A loop tryptophan, accompanied by two methionines, marks the site addressed here on a bacterial SUF system Fe-S cluster assembly protein. The site also includes a loop rich in acidic residues and prolines, and the end of a helix near the C-terminus. The binder is a 115-residue nanobody (VHH).

Target sequence: MTDSPEPLEGAPLIAPSTTDHPLYDKVTEACRTVYDPEIPVNIYDLGLIYTVDISEENDVKIMMTLTAPGCPVAGDMPGWVAEAVEPLDGVKTVDVQLTWEPPWGMDMMSDEARLELGFM

Starting nanobody: QVQLQESGGGLVQAGGSLRLSCAASGSISRRYIMTWYRQAPGKQREWVATMLTPSLLFYASSVEGRFTLSRDNAKNTVYLQMNSLKPEDTAVYYCNLYQRSEHYWGQGTQVTVSS

Backbone model:
Amino acid sequence: MTDSPEPLEGAPLIAPSTTDHPLYDKVTEACRTVYDPEIPVNIYDLGLIYTVDISEENDVKIMMTLTAPGCPVAGDMPGWVAEAVEPLDGVKTVDVQLTWEPPWGMDMMSDEARLELGFM
Amino acid sequence: QVQLQESGGGLVQAGGSLRLSCAASGSISRRYIMTWYRQAPGKQREWVATMLTPSLLFYASSVEGRFTLSRDNAKNTVYLQMNSLKPEDTAVYYCNLYQRSEHYWGQGTQVTVSS
Repeated sequence: MTDSPEPLEGAPLIAPSTTDHPLYDKVTEACRTVYDPEIPVNIYDLGLIYTVDISEENDVKIMMTLTAPGCPVAGDMPGWVAEAVEPLDGVKTVDVQLTWEPPWGMDMMSDEARLELGFM
Repeated sequence: QVQLQESGGGLVQAGGSLRLSCAASGSISRRYIMTWYRQAPGKQREWVATMLTPSLLFYASSVEGRFTLSRDNAKNTVYLQMNSLKPEDTAVYYCNLYQRSEHYWGQGTQVTVSS
């Protein structure tokens, strides 16, 4: 279908998000710039972003997970996500929280990421 | 430039074991994924197992419980321990390394399981 190197498409996997908010696409694109230190797939396409909630006042709340609870960089990654989202024009506040439920699994990767990696 | 070398294939009786190795050399990123595939004559290449990280290992249902991935960090080498081998496991096994949006392939190693 697509022949060019484009960002892989994906959406938060486990709960409704504010997908009709004008900032939604910019916020998810910013998440696509963030990587796990060991994995060559951005965290959005990896399925680590569970919800993106954006209020009418442009306050952004993100629930995310990590690939394993014992990840050495567990404390750093929410900060990296916040740093990617905070400078976006129109964003007022950013709150990024970790959750461990549900535990992450490979089936949470976007279809495009699974295809790129050759799992299909 | 990355080069992969598979080894450890051979002829084994059903129920036996083999350990395959995939040694990576060259410019290896700190972020990479190692995957084993296999291809029997006249069939499409089949995904076997993926090491997403040393602690995140995934297996095809046909091999789960029989095959085990591991890594020797000092040698940039990933292993596939294959136990309880069956004739349907007969194939050329290939390792693949994915880094920096590119896939690198080894030449493959033949595994033949006789009854």

All structures and binding effects described here are predicted by computation, and none is measured. Each trial mutates the template, meaning the best design so far. Numbering runs sequentially along each chain rather than following an antibody scheme. Mutated residues always belong to the binder, and the residues they contact belong to the target.

Trial 1 makes R31K in CDR1, where Arg31 hydrogen-bonds to the backbone of target Asp36 and lies along Pro37, Glu38, Ile39 and Pro40. Upon mutation, the complex is predicted to form less readily. No reliable pose emerges. Lysine keeps the charge, so the shape or hydrogen bonding of the guanidinium group probably matters.

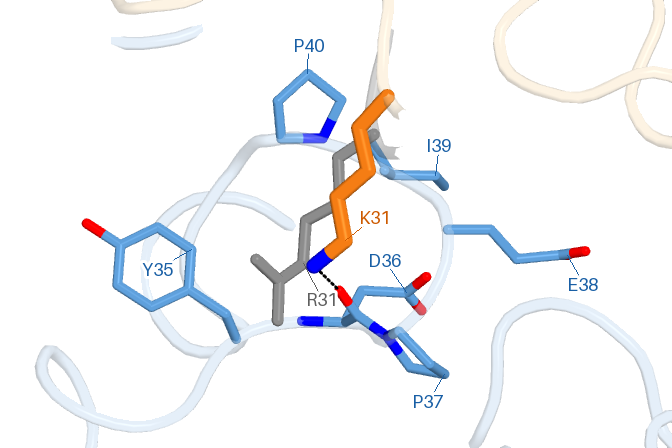
R31K beside target Tyr35 to Pro40, with the old side chain gray, the new one orange and target residues blue. Dashes in these pictures mark polar contacts in a single prediction; a bond that most other predictions lack is treated as absent in the text.

Trial 2 combines I33F/H103Q. Ile33 in CDR1 touches target Pro40 and Leu117, while His103 in CDR3 rests on Leu117 and hydrogen-bonds to the Glu116 backbone. The binder is now predicted to bind far less readily. Its placement is uncertain, and the two effects cannot be separated.

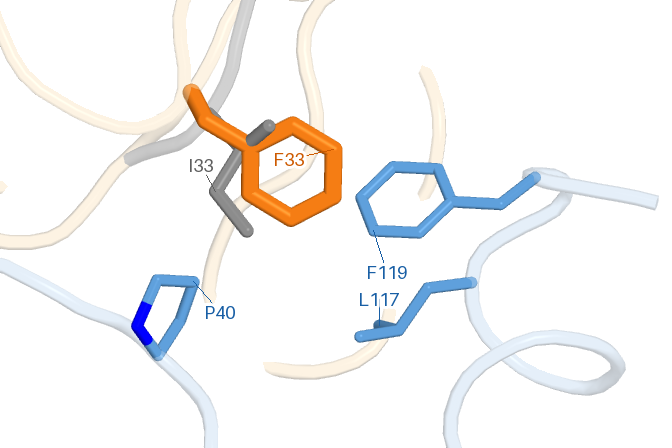
I33F with target Pro40, Leu117 and Phe119.

Trial 3, R31N, replaces the arginine lying along target Asp36 to Pro40. When it is introduced into the template, predicted binding is greatly weakened. There is no dependable structure, but asparagine, short and neutral, seems ill suited to spanning this acidic loop.

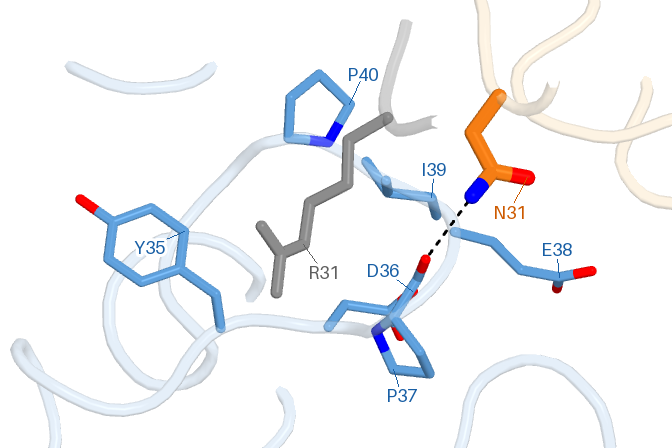
R31N beside target Tyr35 to Pro40.

Trial 4 evaluates F58W in CDR2, where Phe58 meets target Trp104 and Met106. This binder is computed to bind about as strongly as the template, which is retained. Trp58 keeps Met106 and exchanges Trp104 for Met109, apparently an even trade of nonpolar contacts.

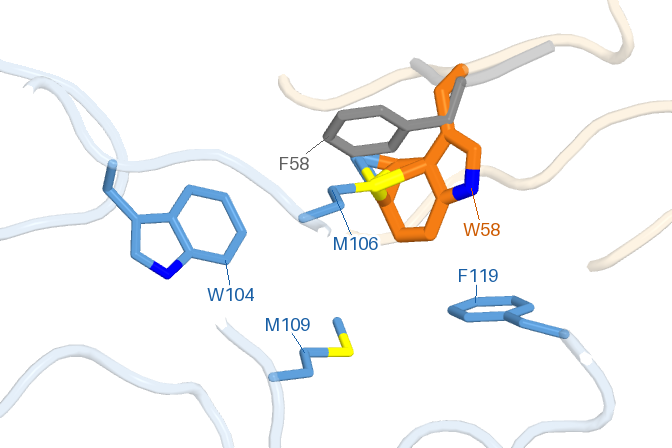
F58W with target Trp104, Met106, Met109 and Phe119.

Trial 5, I33Y/L56W, alters Ile33, against target Pro40 and Leu117, and CDR2 Leu56, against Thr67. When the pair enters the template, modelled binding declines sharply. The pose is unresolved, and either larger ring might crowd the interface.

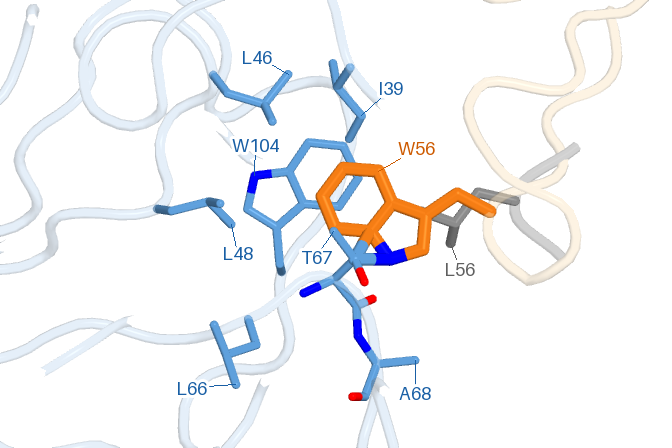
L56W near target Ile39, Thr67, Ala68 and Trp104.

Trial 6 makes I33F/S101R. Ile33 contacts target Pro40 and Leu117, whereas Ser101 in CDR3 only grazes Glu116. Upon mutation, the predicted complex forms more readily, and this design becomes the template. Phe33 adds Phe119 to its partners and Arg101 forms a salt bridge with Glu116, although binder Tyr37 loses its hydrogen bond to the Leu117 backbone. Either new contact could explain the gain. Because Phe33 is accommodated here, suspicion for trial 2 shifts toward H103Q.

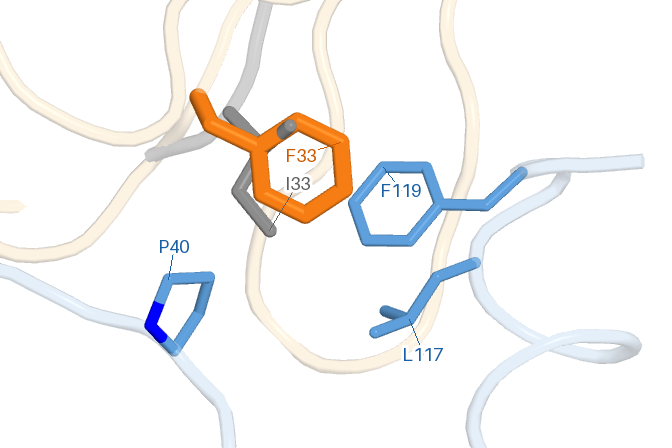
I33F among target Pro40, Leu117 and Phe119.

Trial 7, R31Y/R101K, replaces the arginine covering target Tyr35 to Pro40 and the one paired with Glu116. The binder is now expected to bind far less readily, and it cannot be placed reliably. Lysine could in principle keep a salt bridge, so the earlier results make loss of Arg31 the likelier cause.

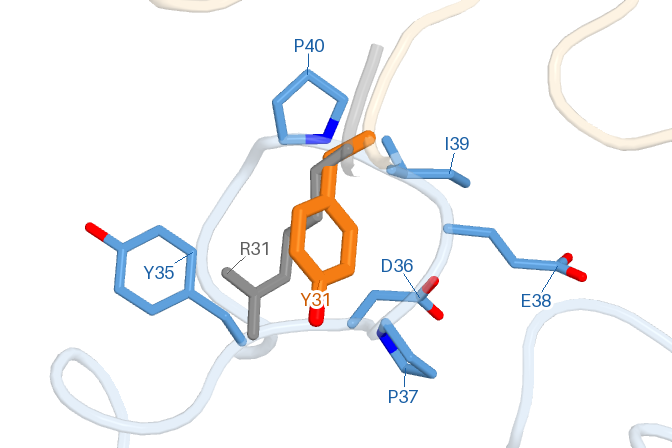
R31Y beside target Tyr35 to Pro40.

Trial 8 makes L56Y/H103L. Leu56 touches target Thr67 and Trp104 in this template, and His103 engages Glu116 and Leu117. With both mutations introduced, computed binding is severely weakened. No trustworthy pose results. Leucine cannot make histidine's side-chain hydrogen bond and tyrosine may be too bulky, but neither effect is isolated.

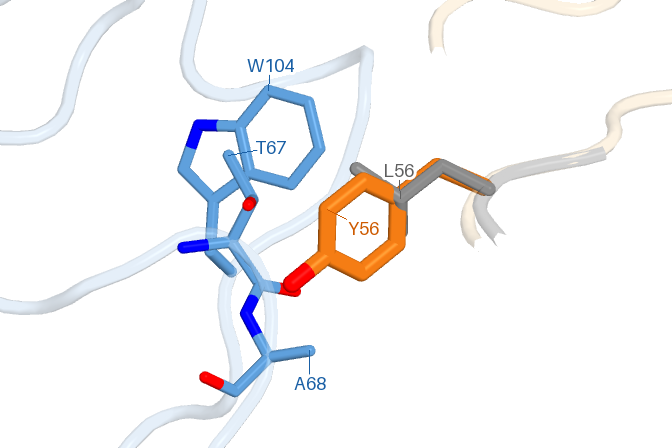
L56Y laid onto the earlier design's pose, with target Thr67, Ala68 and Trp104.

Trial 9 evaluates H103N alone, replacing the ring that bonds to the target Glu116 backbone and leans on Leu117. This binder is predicted to bind much more weakly than the template, with no well-defined pose. Asparagine, glutamine and leucine all accompany large losses here, suggesting that the helix end favors histidine's combination of hydrogen bonding and flat packing surface.

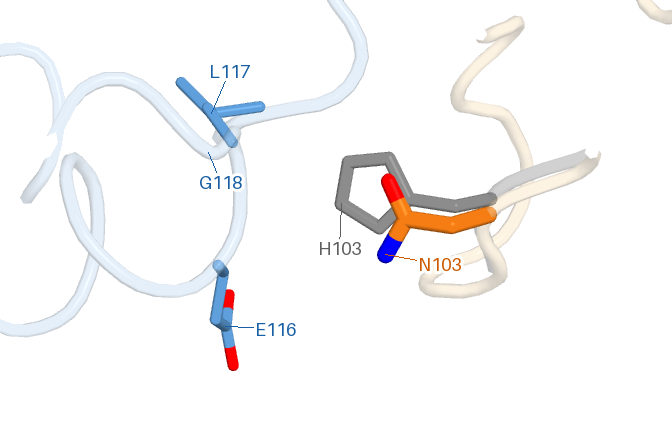
H103N with target Glu116, Leu117 and Gly118.

Trial 10 makes T50V in CDR2, where Thr50 sits against target Phe119. When it is introduced, predicted binding improves, and the mutation is carried forward. Val50 keeps the same partner. Elsewhere, binder Leu52 gains target Met106, binder Thr53 gains Glu38, and binder Arg31 loses Tyr35. Exchanging a hydroxyl for a methyl at nearly constant size probably suits the nonpolar ring of Phe119.

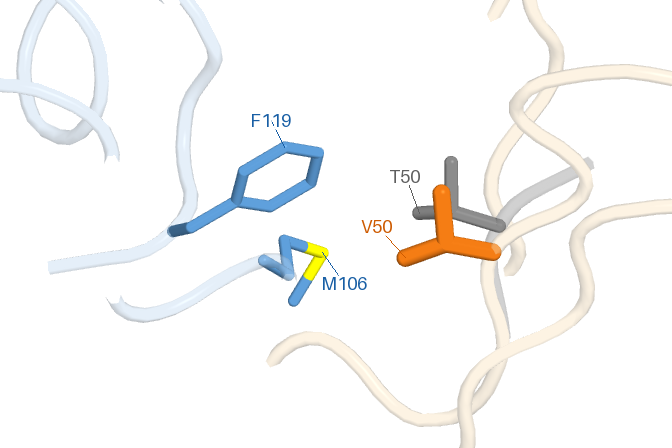
T50V with target Met106 and Phe119.

Trial 11, R31I/H103R, changes the arginine on target Asp36 to Pro40 and the histidine on Glu116 and Leu117. Upon mutation, the modelled complex forms far less readily. Its geometry is uncertain, but the loss fits the sensitivity of each position to single mutations.

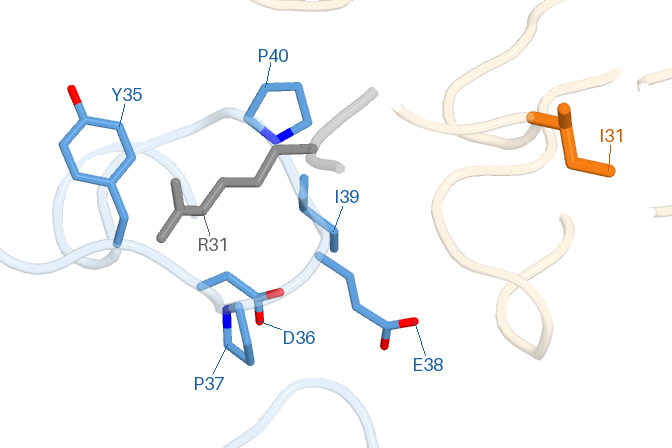
R31I laid onto the earlier design's pose, beside target Tyr35 to Pro40.

Trial 12 makes F33I/L56A. Phe33 contacts target Pro40, Leu117 and Phe119, and Leu56 contacts Thr67. The binder is now predicted to bind more readily and becomes the template. The restored Ile33 gives up Phe119, which binder Thr35 now touches, while Ala56 only brushes Thr67 and Ala68. Binder Val50 gains target Met106, and binder Leu52 moves from Met106 to Met109. Smaller side chains may let their neighbors settle more closely, though neither mutation can be credited alone.

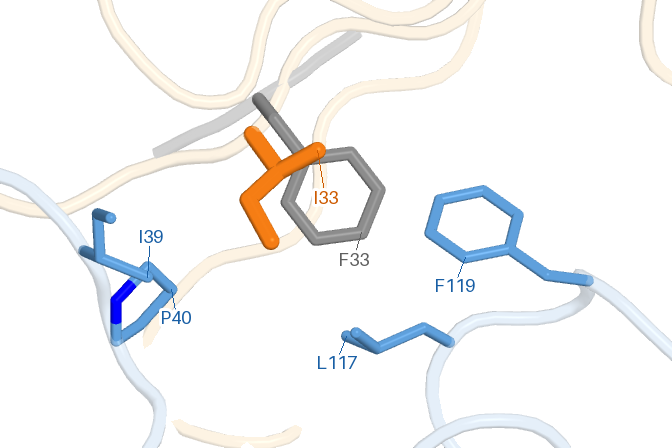
F33I with target Ile39, Pro40, Leu117 and Phe119.

Trial 13, P54N, replaces a CDR2 proline in marginal contact with target Glu38. Once it is introduced, predicted binding is greatly weakened, and no reliable pose remains. So slight a contact does not explain the loss. Proline may instead hold CDR2 in shape.

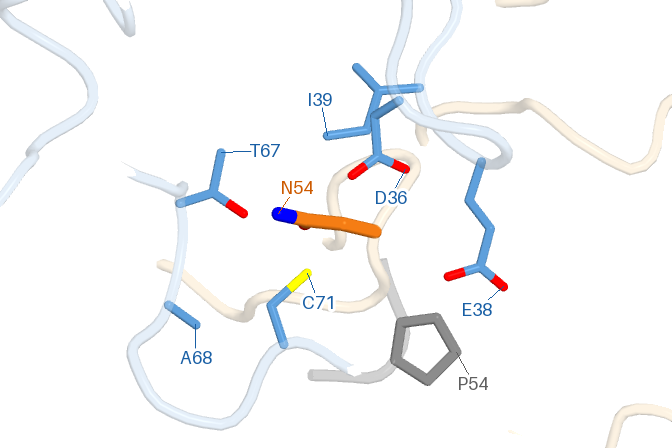
P54N laid onto the earlier design's pose, near target Glu38, Ile39, Thr67 and Ala68.

Trial 14 evaluates I33G/Y98F. Both original residues touch target Pro40 and Leu117, and Tyr98 in CDR3 also contacts and hydrogen-bonds to Glu116. This binder is computed to bind far more weakly than the template. Its pose is undetermined, and either a cavity left by glycine or the missing tyrosine hydroxyl could be responsible.

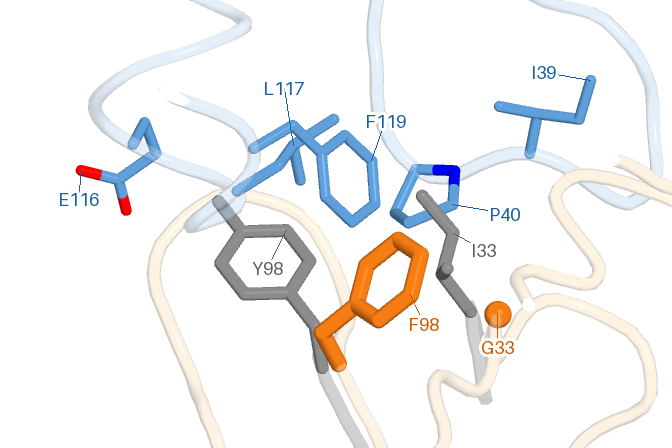
I33G/Y98F laid onto the earlier design's pose, with target Pro40, Glu116 and Leu117.

Trial 15, T35S/V50I, alters CDR1 Thr35, on target Phe119, and Val50, on Met106 and Phe119. When the pair enters the template, modelled binding declines. Ile50 keeps both partners, but Ser35 makes no lasting contact. Binder Tyr37 loses its hydrogen bond to the target Gly118 backbone, and binder Leu52 loses Met109. The packing around Phe119 appears sensitive to small changes in volume.

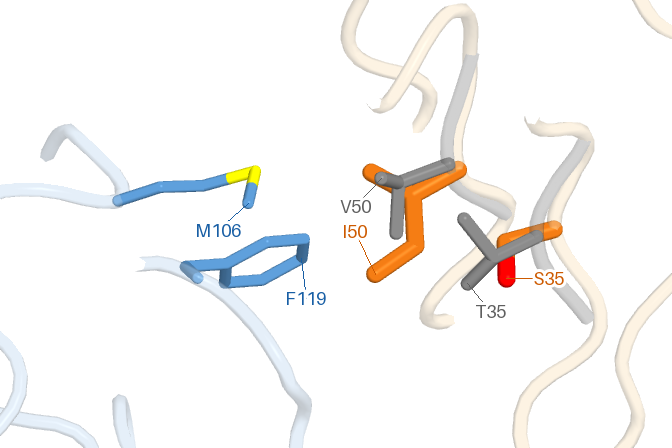
T35S/V50I with target Met106 and Phe119.

Trial 16 makes I33L/F58Y. Ile33 meets target Pro40 and Leu117, and Phe58 meets Trp104 and Met106. Upon mutation, the complex is predicted to form less readily. Leu33 adds Phe119 and Tyr58 adds a hydrogen bond to the Thr67 backbone, but binder Thr35, Leu52 and Thr53 lose target Phe119, Met109 and Glu38, respectively. The local gains seem to come at the expense of the surrounding fit.

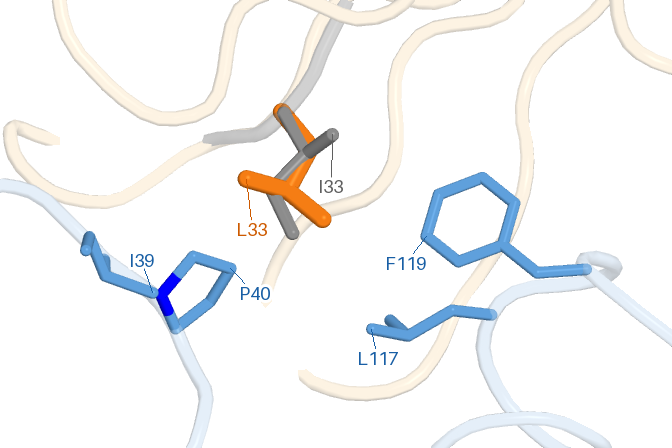
I33L with target Ile39, Pro40, Leu117 and Phe119.

Trial 17 combines R31E/S55Q. Arg31 spans target Tyr35 to Pro40, while Ser55 in CDR2 scarcely reaches Ala68 and Pro72. The binder is now expected to bind far less readily. Glu31 retains only Glu38 and Pro40, Gln55 makes only glancing contacts, and the backbone hydrogen bond between binder Tyr32 and target Glu38 disappears. Loss of the arginine's bond to Asp36 is a plausible cause, perhaps compounded by repulsion from the acidic loop.

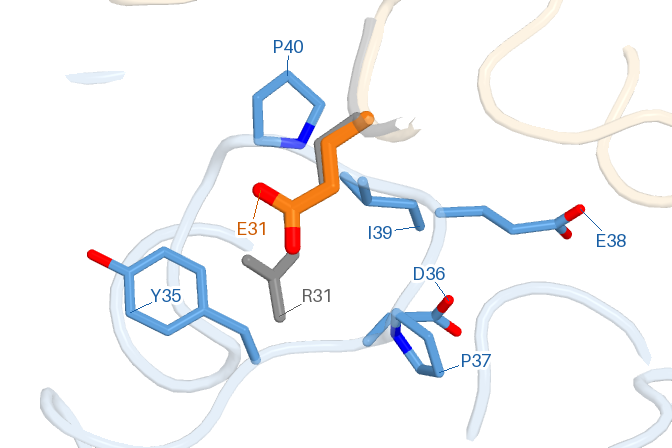
R31E beside target Tyr35 to Pro40.

The best design is that of trial 12, which differs from the start by T50V/L56A/S101R. It is predicted to bind far better than the starting nanobody, and its interface is modelled with confidence.

Final nanobody: QVQLQESGGGLVQAGGSLRLSCAASGSISRRYIMTWYRQAPGKQREWVAVMLTPSALFYASSVEGRFTLSRDNAKNTVYLQMNSLKPEDTAVYYCNLYQRREHYWGQGTQVTVSS

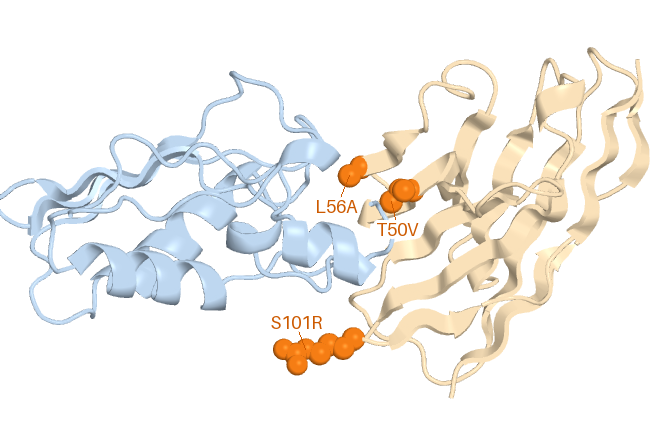
The final complex, with the target pale blue, the binder pale orange and side chains that differ from the start as orange spheres.

The predictions favor a binder that engages three parts of this target. Along the acidic loop, they favor arginine at binder position 31, bonded to the Asp36 backbone and supported by the binder's Tyr32 backbone and Thr53. At target Glu116 to Gly118, they favor rings that can hydrogen-bond, namely binder Tyr98, His103 and framework Tyr37, with a hydrophobic residue such as Ile33 bridging target Pro40 and Leu117. Binder Arg101 may help, but its introduction is never tested alone and its salt bridge is not among the final contacts. Against target Trp104, Met106, Met109 and Phe119, they favor closely fitted nonpolar surface from binder Thr35, Trp47, Val50, Leu52 and Phe58, with tryptophan tolerated at 58.

The predictions argue against replacing binder Arg31, His103 or Pro54. Less certainly, since the evidence comes from paired mutations, they disfavor large aromatics at 56, glycine or tyrosine at 33, and removal of the Tyr98 hydroxyl. An added contact appears useful only if the neighboring fit survives.